Tuning a nanobody against a HEAT repeat protein

The target is a HEAT repeat domain-containing protein from Methanoregulaceae, or possibly one domain of it: MNAGLDHPGEGSSYEQWRTASEMEKEGRSAVAVLIHNLHSDDKWDRIAAADALGNIGDRNTTGPLAKLMLDRDHDVRFATAVALGKLGGATAMQALEQASRDSNHYVRLAAEEALSRLKDGLES

The starting binder was a nanobody of 114 residues: QVQLVETGGGLVQPGGSLRLSCTASGFIFGIVRMTWYRQAPGKQRELVAVILTISGKTNYTDSVRGRFTISRDNTKNMVYLQMNSLKPEDTAVYYCNVGGGGSWGQGTQVTVSS

The two are predicted to dock like this:
């Protein structure tokens, strides 16, 4: 619902879609808004939010991101796999193991690359 | 680190066209999207166009839809913004961004005036 907006039908509103880099600079204070945007009906908002959360690096967001690996859109799943690879940790690795069997080839590649980097860090 | 260099700006008359280029160096697997933004004097930076790295799907802010086209050369780590039917309100410094970093390039100035 576009309550508070005077222009219904503009899709990704300026406030919800404002630049991912501006939200990244806000850091942890932007996390609640970004987690909310993971549930947006607009896939572009979901993608931007996943990317920003991965770059902020707040480990508390791995749960919400892991759930986003169930998204119907493979672009969203791709962005999510990349974000999980940046966050790391056991929950992220579990989600990435499942993503390595994703129906989409590029999602599988992102998951495999992320797992390789995370496992190399553990072994070194 | 991804480093970004924008080129292709200039002075053009209303109705004219320009093609902006963004060269991203240090690009590696994991870049989800590439984005063009613009900032007019005294205004906040605003989204113009986005392209998804894998699918190539695009989206645009409403004020440029149908006039601007974002595209990518998969072989050269380059992103383009073809701007047609330019209007004075398109005057701004244009920036590209790929997320994942806090830095912005210097941008490229586009000026549309008679």

The site was mostly helical. It mixed aromatic target residues (W17, W44, F78, Y106) and small hydrophobic ones (A79, V82) with charged groups such as E24, D51, D75 and K86. The nanobody met it with all three CDR loops and a little framework. Positions are numbered sequentially along each chain, without an antibody numbering scheme. Every structure and binding outcome here was computed, and none was measured.

Round 1. The first mutation was S to N at position 55, in CDR2, where the serine donated a hydrogen bond to the target's D75. The variant underperformed the starting design in silico by a wide margin, and no reliable binding pose emerged. Asparagine can also donate hydrogen bonds, but its longer side chain may not have suited the spacing.

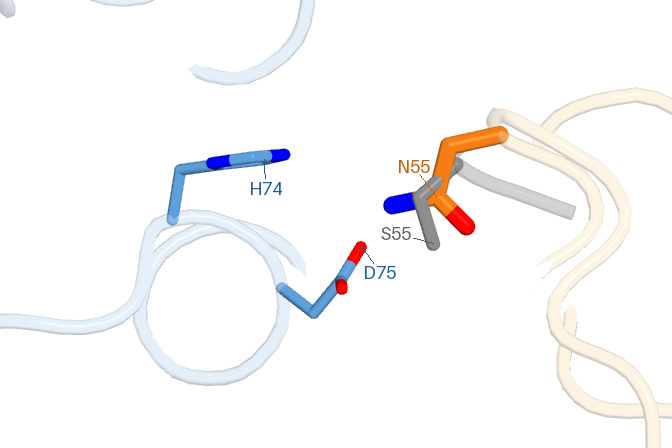
S to N at position 55, overlaid on the earlier pose near H74 and D75, with the old side chain gray, the new one orange and target residues blue. Dashes in these pictures mark polar contacts in a single prediction; the text follows the consensus of the predictions, so the two can differ.

Round 2. Next door, I became G at position 54. The isoleucine had rested against the target's F78 and Y106. In silico, this design outperformed the start and became the best design so far. The glycine only grazed those rings, and the pose shifted. Losing the side chain may have let the loop settle more comfortably.

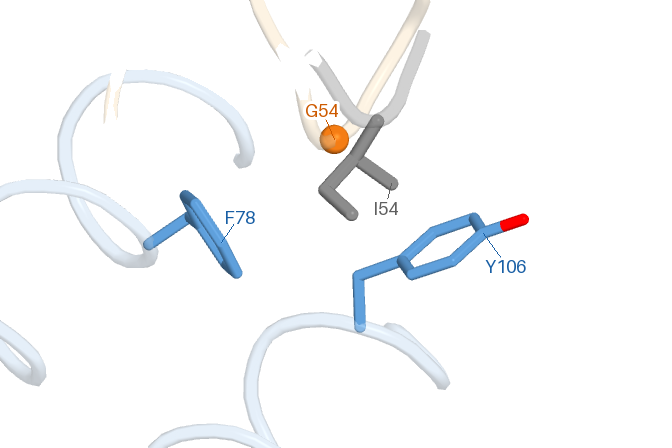
I to G at position 54, beside the target's F78 and Y106.

Round 3. Four mutations came together: I to L at position 28, F to T at 29, R to Y at 33 and G to A at 100. I28 had no lasting contact, F29 lay against the target's E113, and G100 brushed its E24. R33 touched the target's W17, hydrogen-bonded to S21 and formed a salt bridge with D51. The combination heavily underperformed in silico and could not be placed with confidence. Losing the salt bridge was a plausible cause, though no mutation could be singled out.

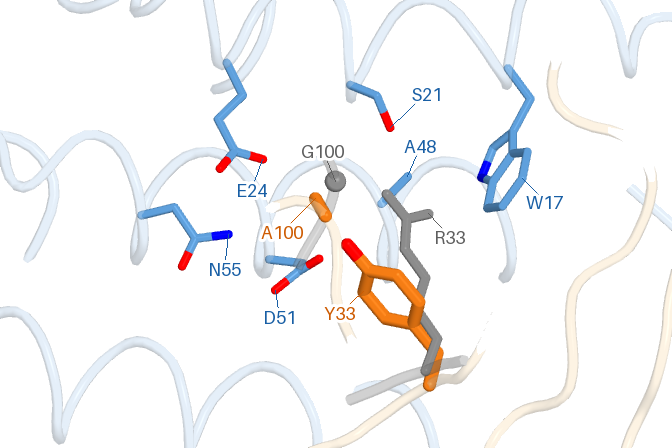
R to Y at position 33 and G to A at 100, overlaid on the earlier pose near W17, S21, E24 and D51.

Round 4. In CDR1, G changed to E at position 30, which had been in faint contact with the target's V82 and K86. This variant underperformed badly in silico, leaving its pose uncertain. Despite the nearby lysine, a carboxylate may have been costly to bury beside hydrophobic V82.

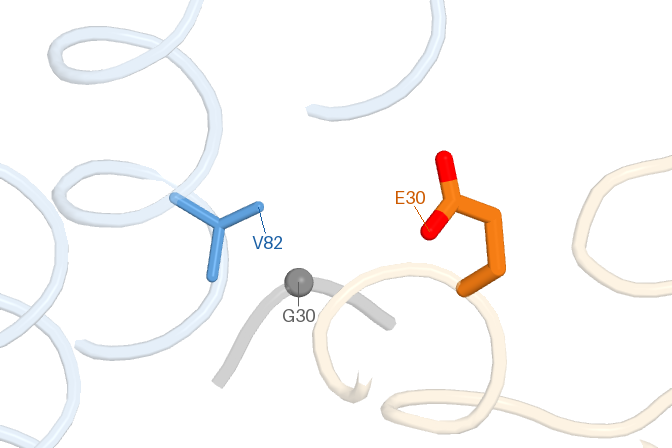
G to E at position 30, overlaid on the earlier pose next to the target's V82.

Round 5. The mutation was G to L at position 54, where glycine skimmed the target's F78 and Y106. It underperformed the best design so far in silico. The leucine packed against the target's H74, F78 and Y106, and the binder's G100 gained a backbone hydrogen bond to E24. The added contacts did not explain the decline, but as with isoleucine, bulk here may have hindered the loop's fit.

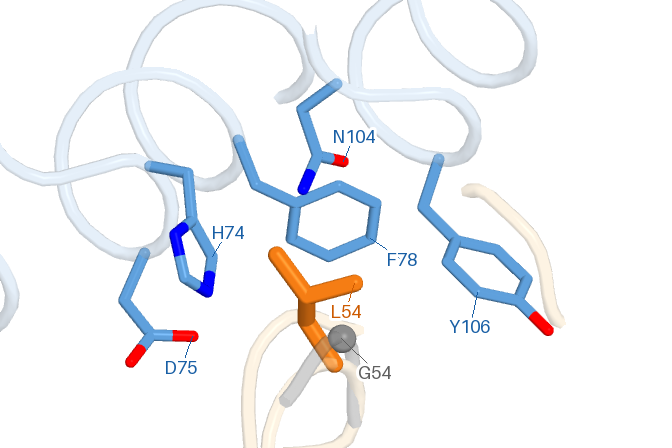
G to L at position 54, among the target's H74, D75, F78, N104 and Y106.

Round 6. S became T at position 55, replacing the serine bonded to the target's D75. The result was a steep underperformance in silico, with no trustworthy pose. Threonine retains a hydroxyl, so its extra methyl may have crowded the site or turned that hydroxyl away.

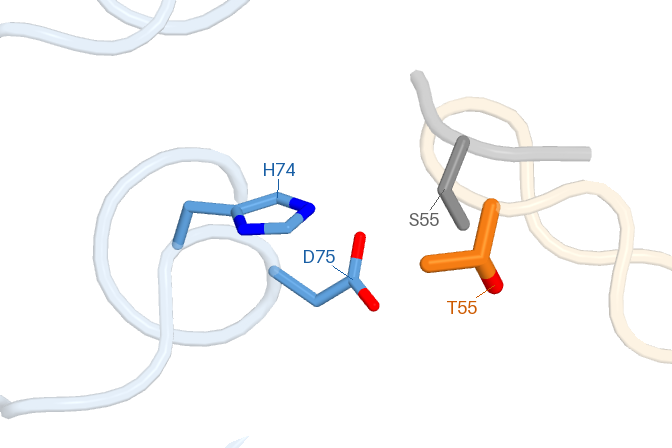
S to T at position 55, with the target's H74 and D75.

Round 7. The same hydrogen-bonding serine changed again, S to V at position 55. In silico the variant greatly underperformed, and its placement was unresolved. Valine is branched like threonine and has no hydroxyl, so it probably left the target's D75 facing a nonpolar group.

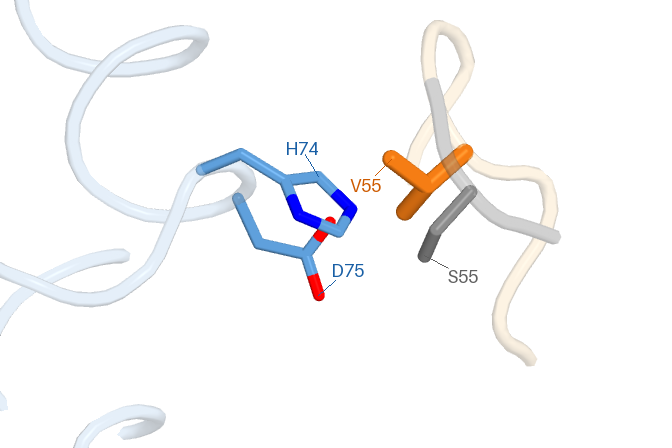
S to V at position 55, with the target's H74 and D75.

Round 8. G became F at position 54, beside the lightly touched F78 and Y106 of the target. The design underperformed by a large margin in silico and yielded no dependable pose. Aromatic rings can stack, but this position seemed short of room: glycine had beaten every larger residue tried.

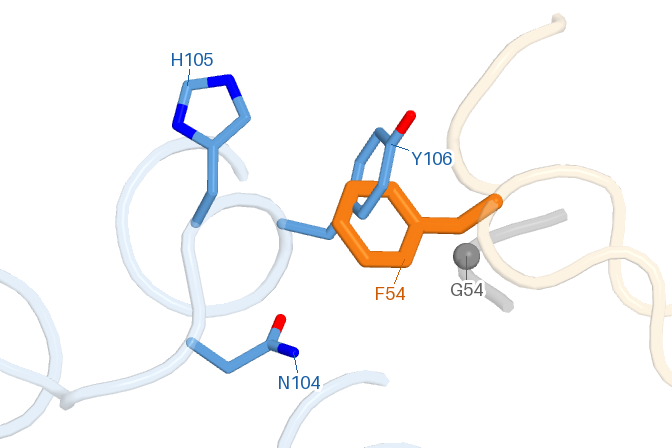
G to F at position 54, overlaid on the earlier pose near the target's N104, H105 and Y106.

Round 9. This round combined R to L at position 33, T to I at 53, N to G at 59 and G to V at 99. On the target, R33 had engaged W17, S21 and D51, while N59 lay against Y14 and W44. T53 just reached F78, and G99 just reached N55. The set severely underperformed in silico, without a convincing pose. Removing both the salt bridge and the packing at 59 may have been too much, but the effects could not be separated.

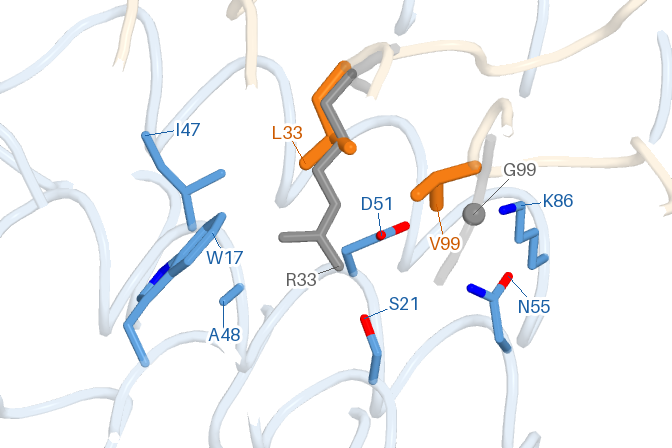
R to L at position 33 and G to V at 99, overlaid on the earlier pose near W17, S21, D51 and N55.

Round 10. R changed to V at position 33, this time alone, replacing the partner of the target's W17, S21 and D51. The variant underperformed in silico. It adopted a different pose, with the valine against the target's V82. This suggested that arginine's reach and positive charge helped fix the nanobody's orientation.

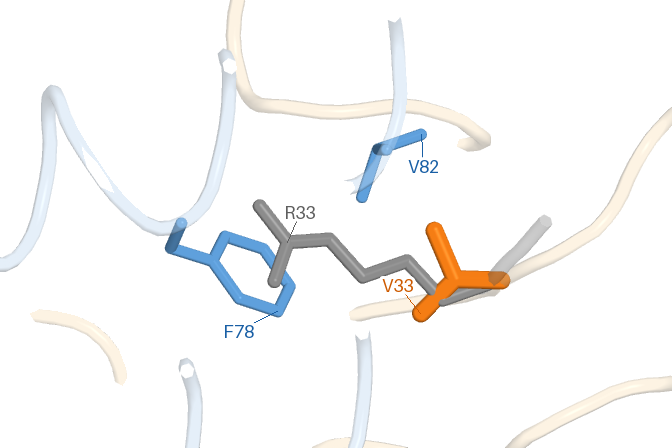
R to V at position 33, with the old binder overlaid on the new pose near the target's F78 and V82.

Round 11. The mutations were F to L at position 29, V to P at 32, N to Q at 59 and G to T at 100. On the target, F29 had contacted E113, V32 had nestled against D51, A79 and V82, N59 had met Y14 and W44, and G100 had grazed E24. Together they underperformed sharply in silico, and no credible pose was found. Proline might have distorted CDR1, although any of the four could have contributed.

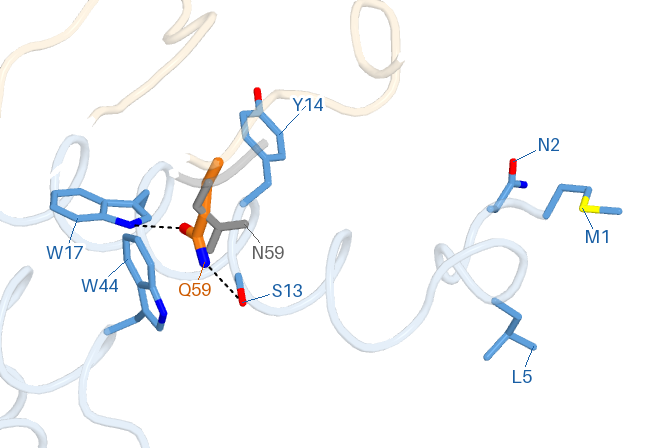
N to Q at position 59, with target residues including Y14, W17 and W44.

Round 12. S became A at position 55, removing the hydroxyl that bonded to the target's D75. A large underperformance followed in silico, and the pose was in doubt. Alanine adds no bulk, so the hydroxyl itself appeared to matter. Taken with the N, T and V variants, this pointed to a need for both a hydrogen bond donor and serine's compact shape.

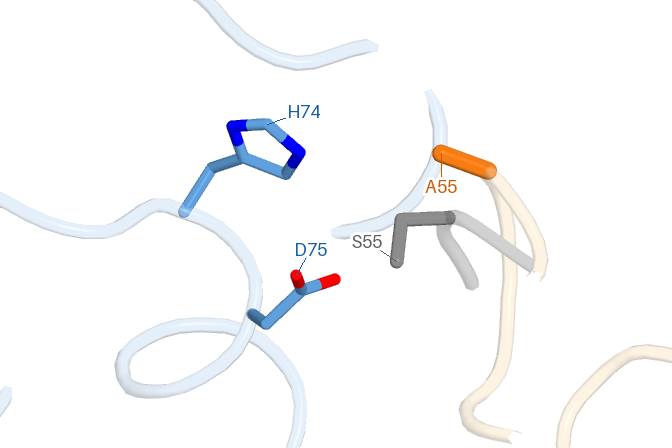
S to A at position 55, overlaid on the earlier pose near the target's H74 and D75.

Round 13. In CDR3, G changed to L at position 99, where glycine had been at the fringe of the target's N55. This design substantially underperformed in silico. Yet the leucine packed on the target's S21 and made a backbone hydrogen bond to N55, while the binder's F27 picked up R117. These contacts did not account for the drop, though a greasy side chain may have suited this polar patch poorly.

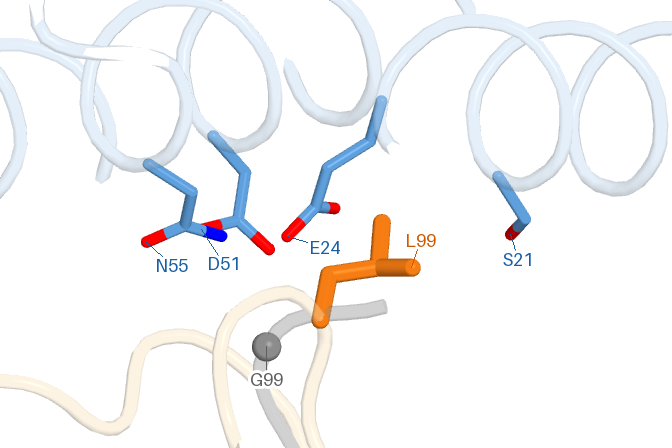
G to L at position 99, among the target's S21, E24, D51 and N55.

Round 14. G became H at position 99, again starting from slight contact with the target's N55. The variant outperformed the round 2 design in silico and was carried forward. The histidine hydrogen-bonded to the target's E24. The binder's R33 also gained packing on A48, and its L47 a backbone hydrogen bond to Y14. Unlike leucine, histidine offered a polar side chain to polar surroundings, which probably helped.

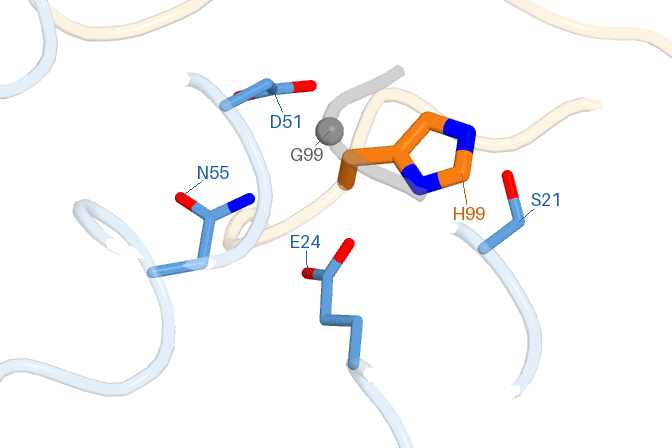
G to H at position 99, among the target's S21, E24, D51 and N55.

Round 15. This variant carried I to T at position 28, G to V at 30, H to G at 99 and G to D at 102. The binder's I28 and G102 had no stable contacts, G30 made a backbone hydrogen bond to the target's K86, and H99 bonded to its E24. In silico the combination outperformed the best design so far and replaced it. The pose shifted, and V30 packed against the target's F78, V82 and E113. D102 lightly touched S21 and K25, G99 again grazed N55, and T28 stayed clear. The binder's F29 traded E113 for K86, and L47 lost its bond to Y14. Valine plausibly suited the partly hydrophobic patch better than glutamate had in round 4, but the gain belonged to the whole set.

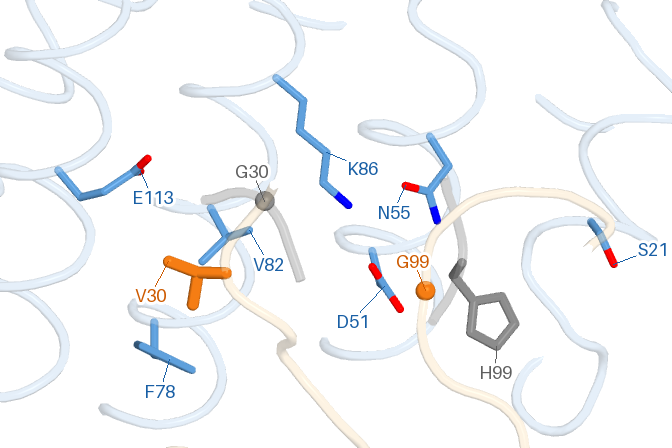
G to V at position 30 and H to G at 99, with target residues including N55, F78, V82, K86 and E113.

Round 16. D changed to M at position 102, where aspartate had sat loosely by the target's S21 and K25. The mutation underperformed in silico. Methionine made no persistent contact, and the binder's R33 exchanged packing on the target's A48 for W17. The aspartate may have supplied a useful attraction to K25 even without a close salt bridge.

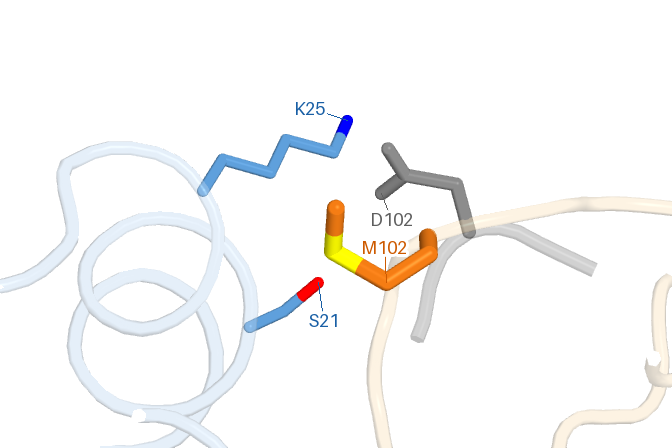
D to M at position 102, near the target's S21 and K25.

The best design overall came from round 15. It kept I to G at position 54 and added I to T at 28, G to V at 30 and G to D at 102, with position 99 back at glycine. It far outperformed the start in silico, and its interface was predicted with confidence.

Its sequence was: QVQLVETGGGLVQPGGSLRLSCTASGFTFVIVRMTWYRQAPGKQRELVAVILTGSGKTNYTDSVRGRFTISRDNTKNMVYLQMNSLKPEDTAVYYCNVGGGDSWGQGTQVTVSS

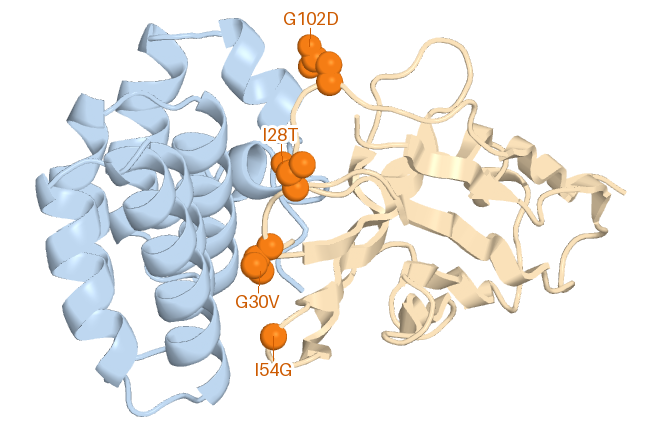
The final complex, with the target pale blue, the binder pale orange and side chains that differ from the start as orange spheres.

For this target, the predictions favor two polar anchors on the binder: serine at 55 to hydrogen-bond with the target's D75, and arginine at 33 to pair with its D51. Around them, the final model used valines at 30 and 32 to cover the target's F78, A79 and V82, with F29 against K86 and R117. The binder's L47, V50, L52 and N59 covered the target's W17 and W44, and its K57 bridged to D75 despite lying near the target's K43. Most of these supporting residues were never tested alone.

The predictions also favor glycine at 54, glycine or histidine at 99, and aspartate over methionine at 102. They argue against replacing either anchor, adding bulk at 54, or placing glutamate at 30 or leucine at 99, even where a substitution brings extra contacts.